The surface this nanobody covers on YvdT, a putative HTH-type transcriptional regulator from Oceanobacillus, runs from the N-terminal tail along the first helix and across parts of the neighbouring helices. Nothing here rests on binding measurements: structures and outcomes alike are predictions.

Target sequence: MARISNKKELILESAYQIFKEKGLEDTRVSQIVKKAGIAQGTFYLYYNSKMDVLPDLAQQIISNYTQYLTEHGDIEAGLDANLRLAIDRIFEVNQEDRTIPSIVYAGITRSGDIDKWKVIYRPLYDLIADYLKAAKANGEIREDIHPDYYSEFVISLIESTARGLILFQHSPEEVEKYKEELSSFILNAVSWTPIKVI

Starting nanobody: QLQLVESGGGLVQPGGSLRLSCAASGFYIFLFTMAWVRQPHGKGLEYIATISFLGSEKWYSDSVKGRFTISRDNAKNTLYLQMNSLKPEDTAMYYCARLNVDDDGFEIDYKGQGTQVTVSS

Predicted starting complex, target first:
């Protein structure tokens, strides 16, 4: 008999499972607490609503991207290799579990804690920025690239594309094409031939 | 398609050590409470260790507490069991399991095919 007593963790795991079964909109706090085996009042000691659960679930998801890239990435391998690794991981996670893009997207747009979302994403943005800084230092990309801004653009493009693929039910071949085009789009945006403003 | 694939079992002398691994596919272990369970020949399943949803809480049965350590690498989607000071009574088929939260506690949702551990002089 497993003995996990942390109420916050029971709530989070139960919420994820109910969101996966019923979707975010059809989920009720009563369903979460029933699955977790706790009183409804206990839920409200930790969260004010089902939506307030989302940042903590997203913390698990976004931190996993950062951990994966830290362990499998190699700053010496170059920007294109690390960018493709990030695209592959984020697409894979979203394709294997359709609940994930819903949790992240709804958490950003509909929860009340914008400052928490900045904290959740900062390690991931900083990692991508480090790839860009290394590429800039090695002459791999243009000197006018601002890594701290571009890291946010890069992650936003990857996540938005991954979410769109779920919504529009693209085939596996189309998914691979999107990965290739997205990688090319980002790399060309930082390439040696900038657009001239005259 | 969900899979749990255990490895690292084998024959070992009493007092020895083994490290079991469980590679998960089709889902992400960082979204679940995970467990190691074992089944000695001709006996029922025994829960050995669990690691919570966030990884912050671990549980061990009294038979292995202090000798076994559960851990996971969420980036590799892999669960581990470090087994030290092995005894003949640890001989069993060892299974990695994904647990489902239920109002009665935790139930095994998916279980791998197992890896045999045999402790014999």
């Amino acid at each position: 008999m497993a003995r996990i007593s942390n109420k916050k963790e029971l709530i989070l795991e139960s919420a994820y499972q109910i969101f996966k079964e019923k979707g975010l909109e059809d989920t009720r706090v009563s369903q979460i607490v029933k699955k977790a085996g706790i009183a409804q009042g206990t839920f409200y000691l930790y969260y004010n609503s089902k939506m307030d659960v989302l940042p903590d679930l997203a913390q698990q998801i976004i931190s996993n991207y950062t951990q994966y890239l830290t362990e499998h990435g190699d700053i010496e391998a170059g920007l294109d290799a690390n960018l493709r690794l990030a695209i592959d991981r984020i697409f894979e996670v979203n394709q294997e579990d359709r609940t994930i893009p819903s949790i992240v997207y709804a958490g950003i747009t509909r929860s009340g804690d914008i400052d928490k979302w900045k904290v959740i994403y900062r390690p991931l943005y900083d990692l991508i920025a480090d790839y860009l800084k290394a590429a800039k230092a090695n002459g791999e990309i243009r000197e006018d690239i601002h890594p701290d801004y571009y890291s946010e653009f890069v992650i936003s493009l990857i996540e938005s594309t991954a979410r769109g693929l779920i919504l529009f039910q693209h085939s596996p071949e189309e998914v691979e094409k999107y990965k290739e085009e997205l990688s090319s789009f980002i790399l060309n945006a930082v390439s040696w031939t900038p657009i001239k403003v005259i | 398609q969900l899979q749990l694939v255990e490895s690292g079992g084998g024959l070992v002398q009493p007092g020895g050590s083994l490290r079991l691994s469980c590679a998960a596919s089709g889902f992400y272990i960082f979204l679940f409470t995970m467990a190691w369970v074992r089944q000695p020949h001709g006996k029922g399943l025994e829960y050995i260790a669990t690691i919570s949803f966030l990884g912050s809480e671990k549980w061990y049965s009294d038979s292995v507490k202090g000798r076994f350590t559960i851990s996971r690498d969420n980036a590799k989607n892999t669960l581990y069991l470090q087994m030290n000071s092995l005894k003949p009574e640890d001989t069993a088929m060892y299974y990695c399991a994904r647990l489902n939260v239920d109002d009665d506690g935790f139930e095994i949702d998916y279980k791998g095919q197992g890896t045999q551990v045999t402790v014999s002089s």

Residues are numbered sequentially along each chain, not by an antibody scheme. Each candidate is made from the working design, the best so far, and compared with it.

The first candidate changes binder Glu57 to Ser and Asp103 to Asn. Predicted affinity worsens sharply. Glu57 rests against target Ile4 and hydrogen-bonds to target Ser5 and the backbone of Ser5 and Asn6, while Asp103 only grazes the target. The variant cannot be placed reliably, so its contacts are unknown. Serine may be too short to reach the tail, but the two changes are not tested apart.

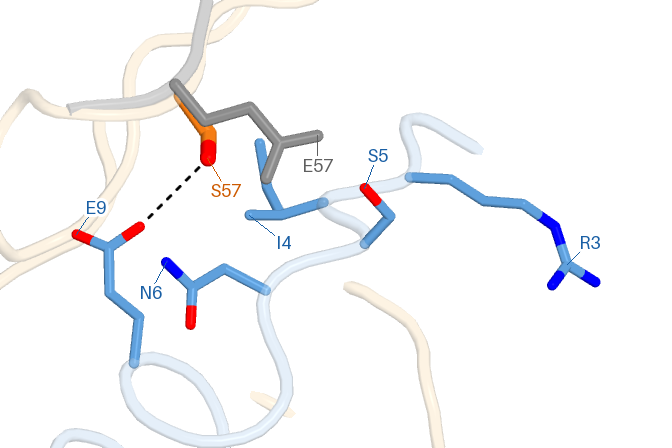
Binder Glu57 to Ser, with the old side chain in gray, the new one in orange, and target Arg3, Ile4, Ser5, Asn6 and Glu9 in blue. In every panel, a dashed line is a polar contact in that particular model; only those that persist from model to model count as bonds in the text.

Binding is examined for binder Phe53 to Val, and the computed result is a large loss relative to the working design. The ring lies against target Leu12, Glu13 and Leu57, and the residue's backbone hydrogen-bonds to target Glu9 and Gln60. No dependable complex emerges with valine, which probably cannot fill the space between these helices.

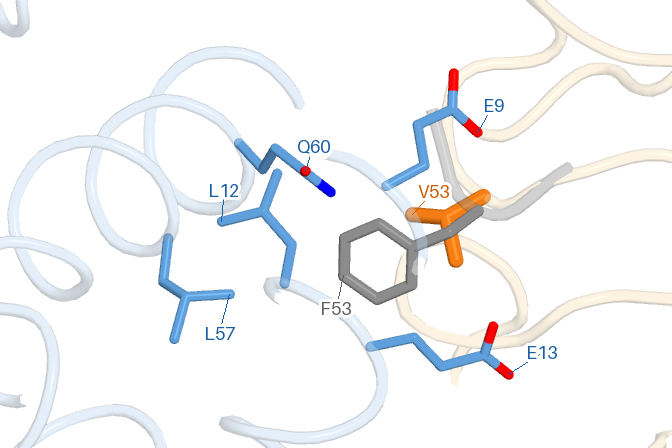
Binder Phe53 to Val, among target Glu9, Leu12, Glu13, Leu57 and Gln60.

As for binder Thr33 to Asn with Gly55 to His, predicted binding suffers badly. Thr33 hydrogen-bonds to target Glu13 through both backbone and side chain, and Gly55 just brushes target Glu9. The variant's position on the target is uncertain. Disturbed hydrogen bonding at 33, added bulk at 55, or both could be responsible.

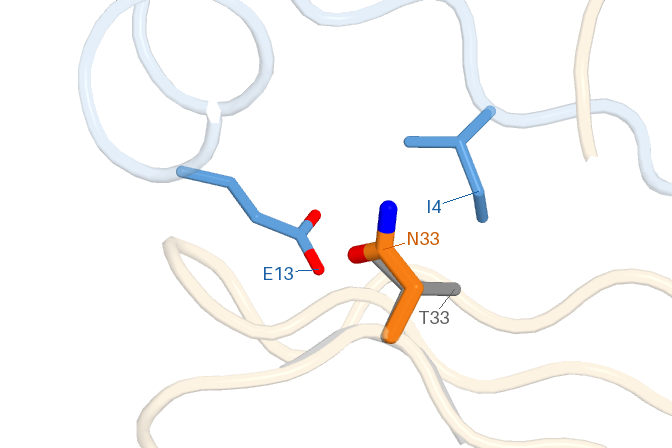
Binder Thr33 to Asn, laid onto the earlier design's pose, with target Ile4 and Glu13.

Upon changing binder Tyr28 to Lys, the complex is expected to form far less readily. Tyrosine leans on target Val93 and Glu96 and hydrogen-bonds to the latter, whereas the lysine variant finds no convincing placement. A positive charge might seem suited to a nearby glutamate, but a flexible chain apparently cannot replace the broad face of a ring.

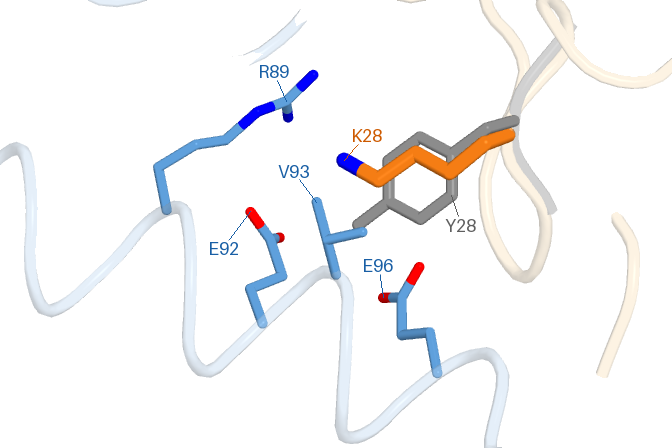
Binder Tyr28 to Lys, laid onto the earlier design's pose, with target Arg89, Glu92, Val93 and Glu96.

In silico, the candidate with binder Gly26 to Arg and Asp103 to Trp has about the same affinity as the working design. Position 26 only skims target Glu96 with either residue. Trp103 gains a backbone-to-backbone hydrogen bond with target Lys35, while binder Phe53 loses its backbone bond to target Gln60. These shifts may offset each other, and neither change is kept.

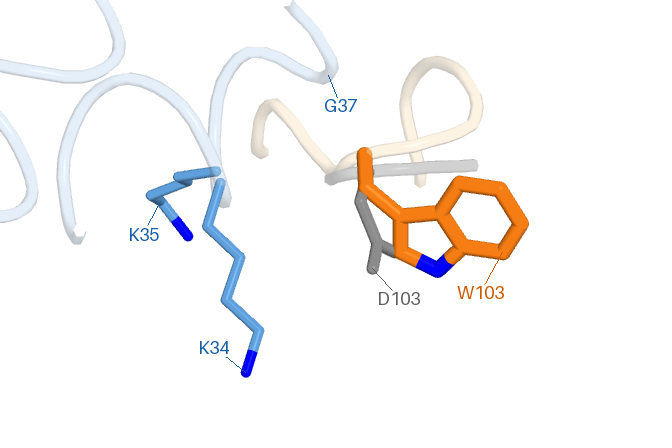
Binder Asp103 to Trp, beside target Lys34, Lys35 and Gly37.

The next entry is binder Phe53 to Asn. Predicted affinity falls steeply. The ring's contacts with target Leu12, Glu13 and Leu57 give way to an ill-defined complex. A small polar amide is a poor partner for leucines, and since nonpolar valine also fares badly, size and shape probably matter along with hydrophobicity.

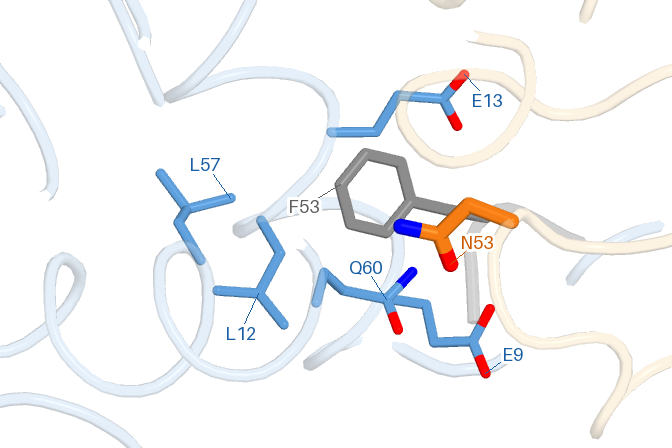
Binder Phe53 to Asn, laid onto the earlier design's pose, with target Glu9, Leu12, Glu13, Leu57 and Gln60.

When binder Tyr28 to Arg is examined together with Val101 to Phe, the result is a large loss of predicted binding. Tyr28 covers target Val93 and Glu96, while Val101 touches target Glu13 and hydrogen-bonds through its backbone to target Lys35. The new contacts cannot be read with any confidence. Arginine may share lysine's shortcoming at 28, and a ring may crowd the space at 101, but the loss cannot be assigned to either alone.

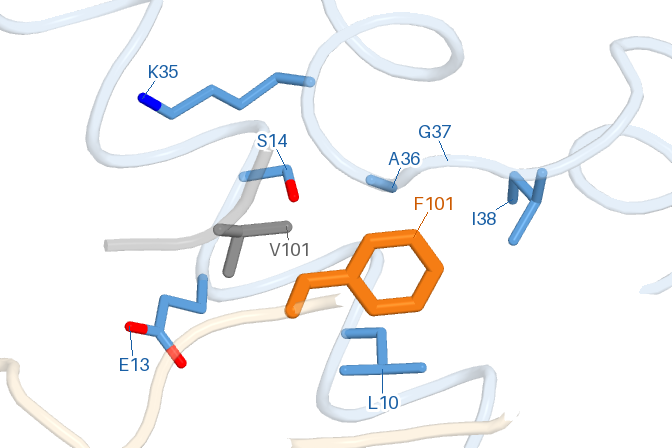
Binder Val101 to Phe, with target Leu10, Glu13, Ser14, Lys35, Ala36, Gly37 and Ile38.

On the matter of binder Leu31 to Phe, modelled binding suffers greatly. Leucine sits against target Tyr16. Phenylalanine could in principle pair with that ring, but the variant has no trustworthy bound arrangement. The site may lack room for a larger, more rigid side chain.

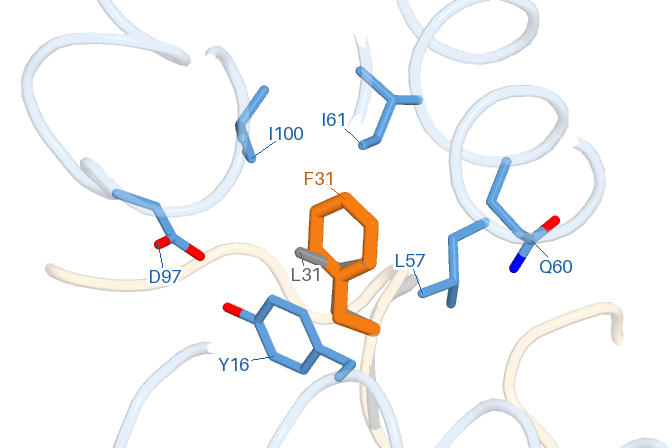
Binder Leu31 to Phe, laid onto the earlier design's pose, with target Tyr16, Leu57, Gln60, Ile61, Asp97 and Ile100.

With binder Tyr28 to Ala, the complex is predicted to form much less readily. Alanine has neither the ring that rests on target Val93 and Glu96 nor the hydroxyl that bonds to Glu96, and the variant does not settle clearly on the target. Since this change adds no charge or bulk, it suggests that the tyrosine side chain itself helps hold this edge of the interface.

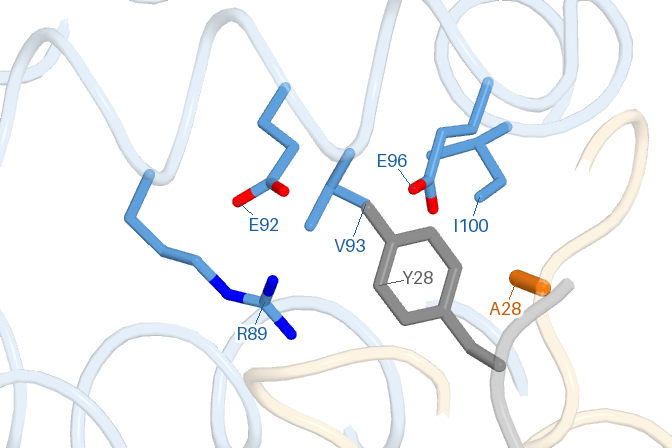
Binder Tyr28 to Ala, facing target Arg89, Glu92, Val93, Glu96 and Ile100.

For binder Thr50 to Gln, computed affinity is on par with the working design. Threonine contacts target Ala2, and the longer glutamine reaches target Ile4 as well. Elsewhere, binder Ala75 parts from target Gln67. There seems to be room for a longer polar side chain beside the tail, but it brings no net benefit, and the starting nanobody remains the working design.

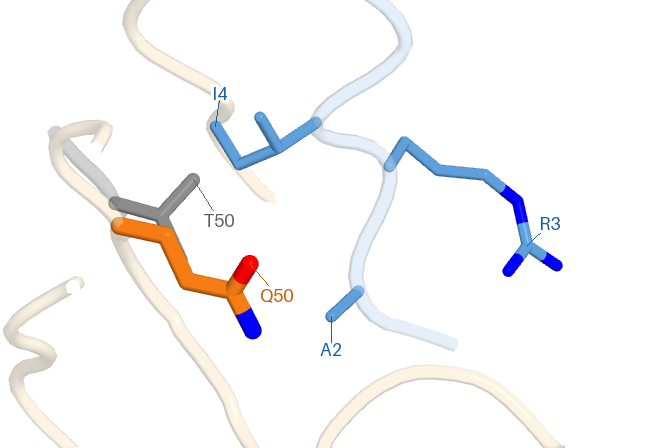
Binder Thr50 to Gln, next to target Ala2, Arg3 and Ile4.

Another candidate pairs binder Val101 to Gln with Asp103 to Leu. Predicted affinity drops a long way. Val101 lies on target Glu13 with its backbone bonded to target Lys35, and Asp103 is at the fringe of target Lys34, Lys35 and Gly37. The variant yields no reliable complex. Both candidates that replace Val101 do poorly, which hints that a compact side chain suits the spot, although each carries a second change.

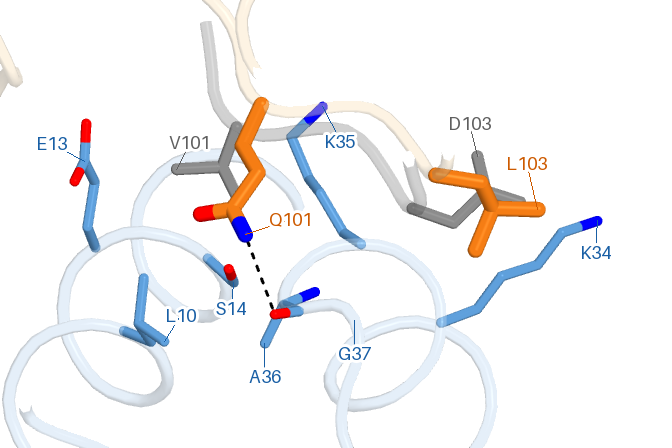
Binder Val101 to Gln and Asp103 to Leu, with target Leu10, Glu13, Ser14, Lys34, Lys35, Ala36 and Gly37.

Examining binder Gly55 to Lys gives a large loss in computed binding relative to the working design. Glycine makes only glancing contact with target Glu9, and the lysine's position is unresolved, so direct contacts do not explain the result. Binder residues on both sides of 55 hydrogen-bond to that glutamate, however. Glycine can adopt backbone angles that other residues disfavor, and it may let this loop curl around the carboxylate.

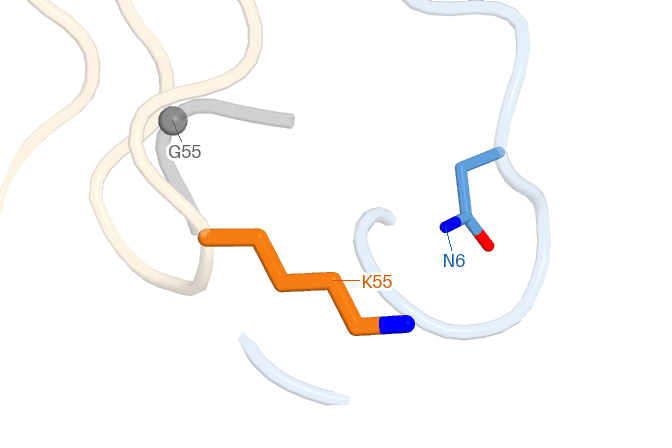
Binder Gly55 to Lys, near target Asn6.

In the case of binder Tyr28 to Phe with Asp104 to Ser, predicted binding improves. Phe28 gives up the hydrogen bond to target Glu96 but keeps the contacts with Val93 and Glu96 and extends them to target Arg89 and Glu92. Asp104 has no consistent partner, and Ser104 just reaches target Met1. Binder Thr50 also picks up target Ile4, binder Val101 meets target Ser14, and binder Ser56 adds a backbone hydrogen bond to target Glu9. The hydroxyl at 28 appears dispensable when the ring stays, though either change could account for the gain. Both enter the working design.

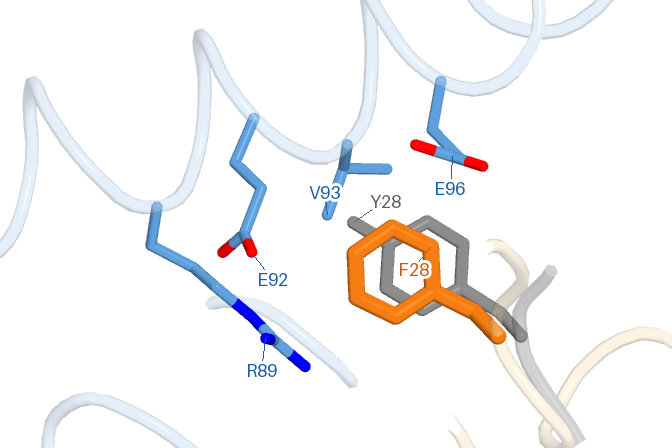
Binder Tyr28 to Phe, against target Arg89, Glu92, Val93 and Glu96.

Upon changing binder Asp103 to Gly, the complex is expected to form more readily. In the current working design, Asp103 already shares a backbone-to-backbone hydrogen bond with target Lys35, and glycine keeps it, so the contacts do not account for the gain. A more flexible backbone may make the same bond with less strain. Gly103 is carried forward.

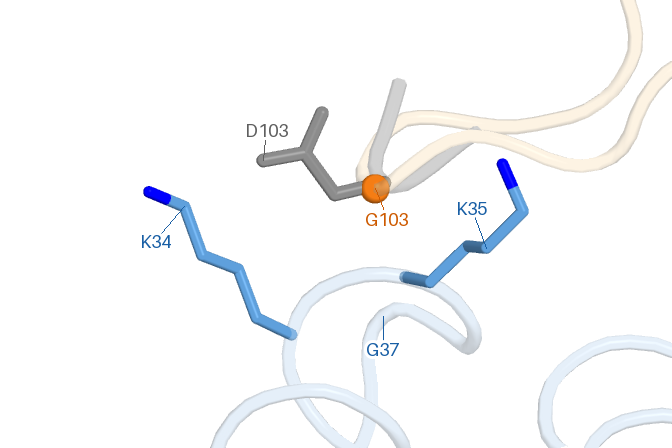
Binder Asp103 to Gly, beside target Lys34, Lys35 and Gly37.

In silico, the affinity of the binder Trp59 to Met candidate declines relative to the working design. Tryptophan spreads across target Met1, Ala2 and Arg3 and hydrogen-bonds to the backbone of Met1. Methionine contacts only target Ile4, which binder Thr50 no longer touches, and binder Tyr47 shifts from target Ala2 to Met1. A slim side chain with no hydrogen-bond donor probably holds the tail less well than the broad indole. Trp59 stays.

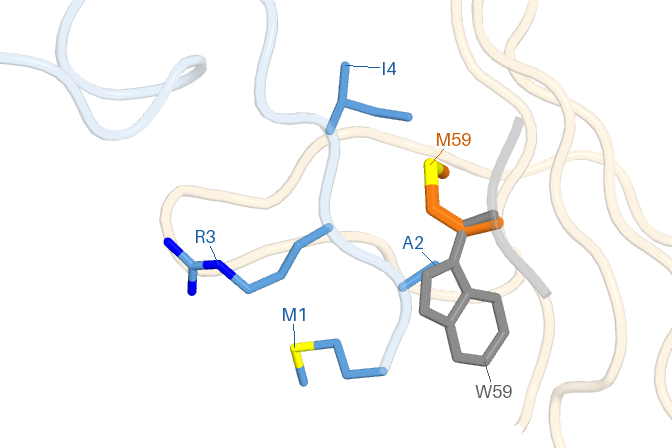
Binder Trp59 to Met, along target Met1, Ala2, Arg3 and Ile4.

Next comes binder Thr33 to Ser. Predicted affinity is roughly maintained. Serine keeps both the backbone and side-chain hydrogen bonds to target Glu13, which suggests that the hydroxyl matters more than threonine's methyl group. Nearby contacts are traded: binder Phe32 gains target Tyr16, for example, while binder Leu54 loses target Leu12. The working design keeps Thr33.

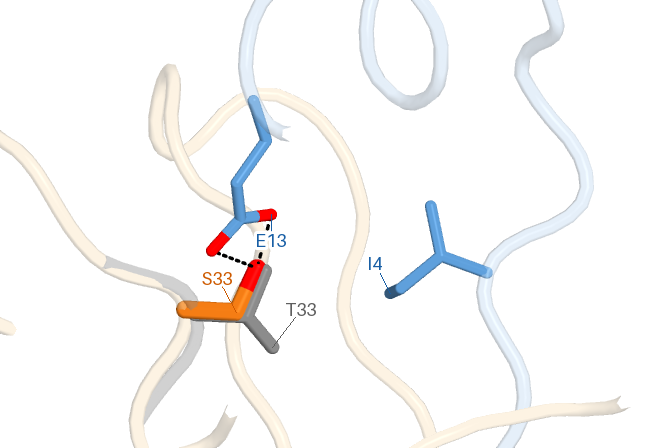
Binder Thr33 to Ser, with target Ile4 and Glu13.

Binding is examined for binder Gly105 to Thr, and the computed result is a gain over the working design. Glycine has no lasting contact with the target, whereas threonine rests against target Met1. The added side chain plausibly gives the tip of the tail more surface to lie on. This change is kept.

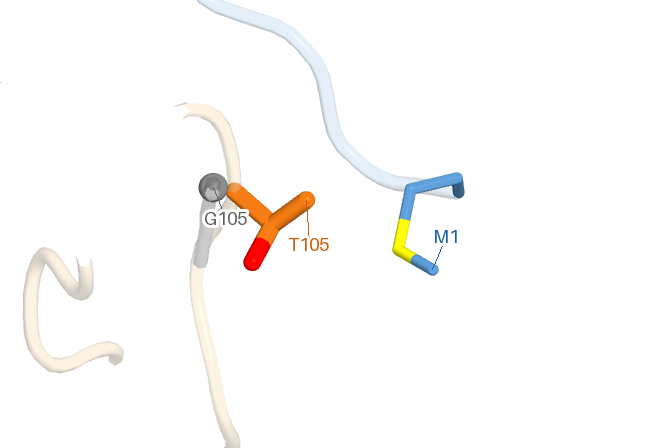
Binder Gly105 to Thr, next to target Met1.

The best design overall carries binder Tyr28 to Phe, Asp103 to Gly, Asp104 to Ser and Gly105 to Thr, and it is predicted to bind far better than the starting nanobody, with a confidently modelled interface.

Final nanobody: QLQLVESGGGLVQPGGSLRLSCAASGFFIFLFTMAWVRQPHGKGLEYIATISFLGSEKWYSDSVKGRFTISRDNAKNTLYLQMNSLKPEDTAMYYCARLNVDGSTFEIDYKGQGTQVTVSS

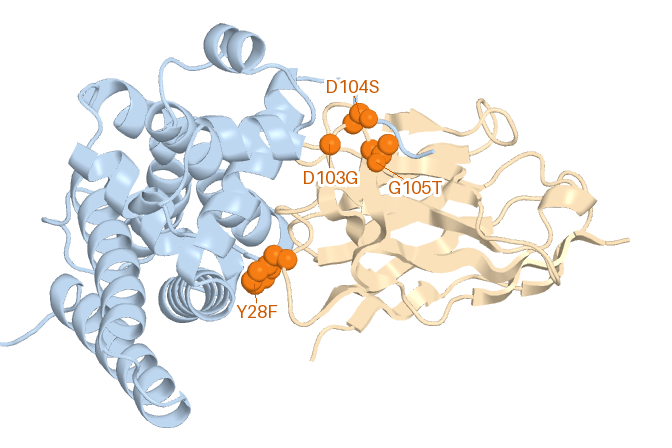
The whole final complex, with the target in pale blue, the binder in pale orange, and the side chains that differ from the start as orange spheres.

Against this target, the predictions favor three aromatic anchors on the binder: Phe28 on the target helix bearing Arg89, Glu92, Val93 and Glu96, Phe53 against target Leu12, Glu13 and Leu57, and Trp59 across the first residues of the tail. Between them, the favored design meets the target's glutamates with hydroxyls and backbone groups, using threonine or serine at binder 33 for target Glu13 and the loop from binder Ser52 to Ser56 for target Glu9. It holds the tail further with binder Glu57 and Thr105, and binds target Lys35 through the backbone of binder Val101 and Gly103.

The predictions disfavor small or positively charged residues in place of the ring at binder 28, smaller side chains at 53 and 59, a bulkier ring in place of Leu31, and replacing Gly55. Shortening binder Glu57 or enlarging Val101 also looks risky, although that evidence comes only from paired changes.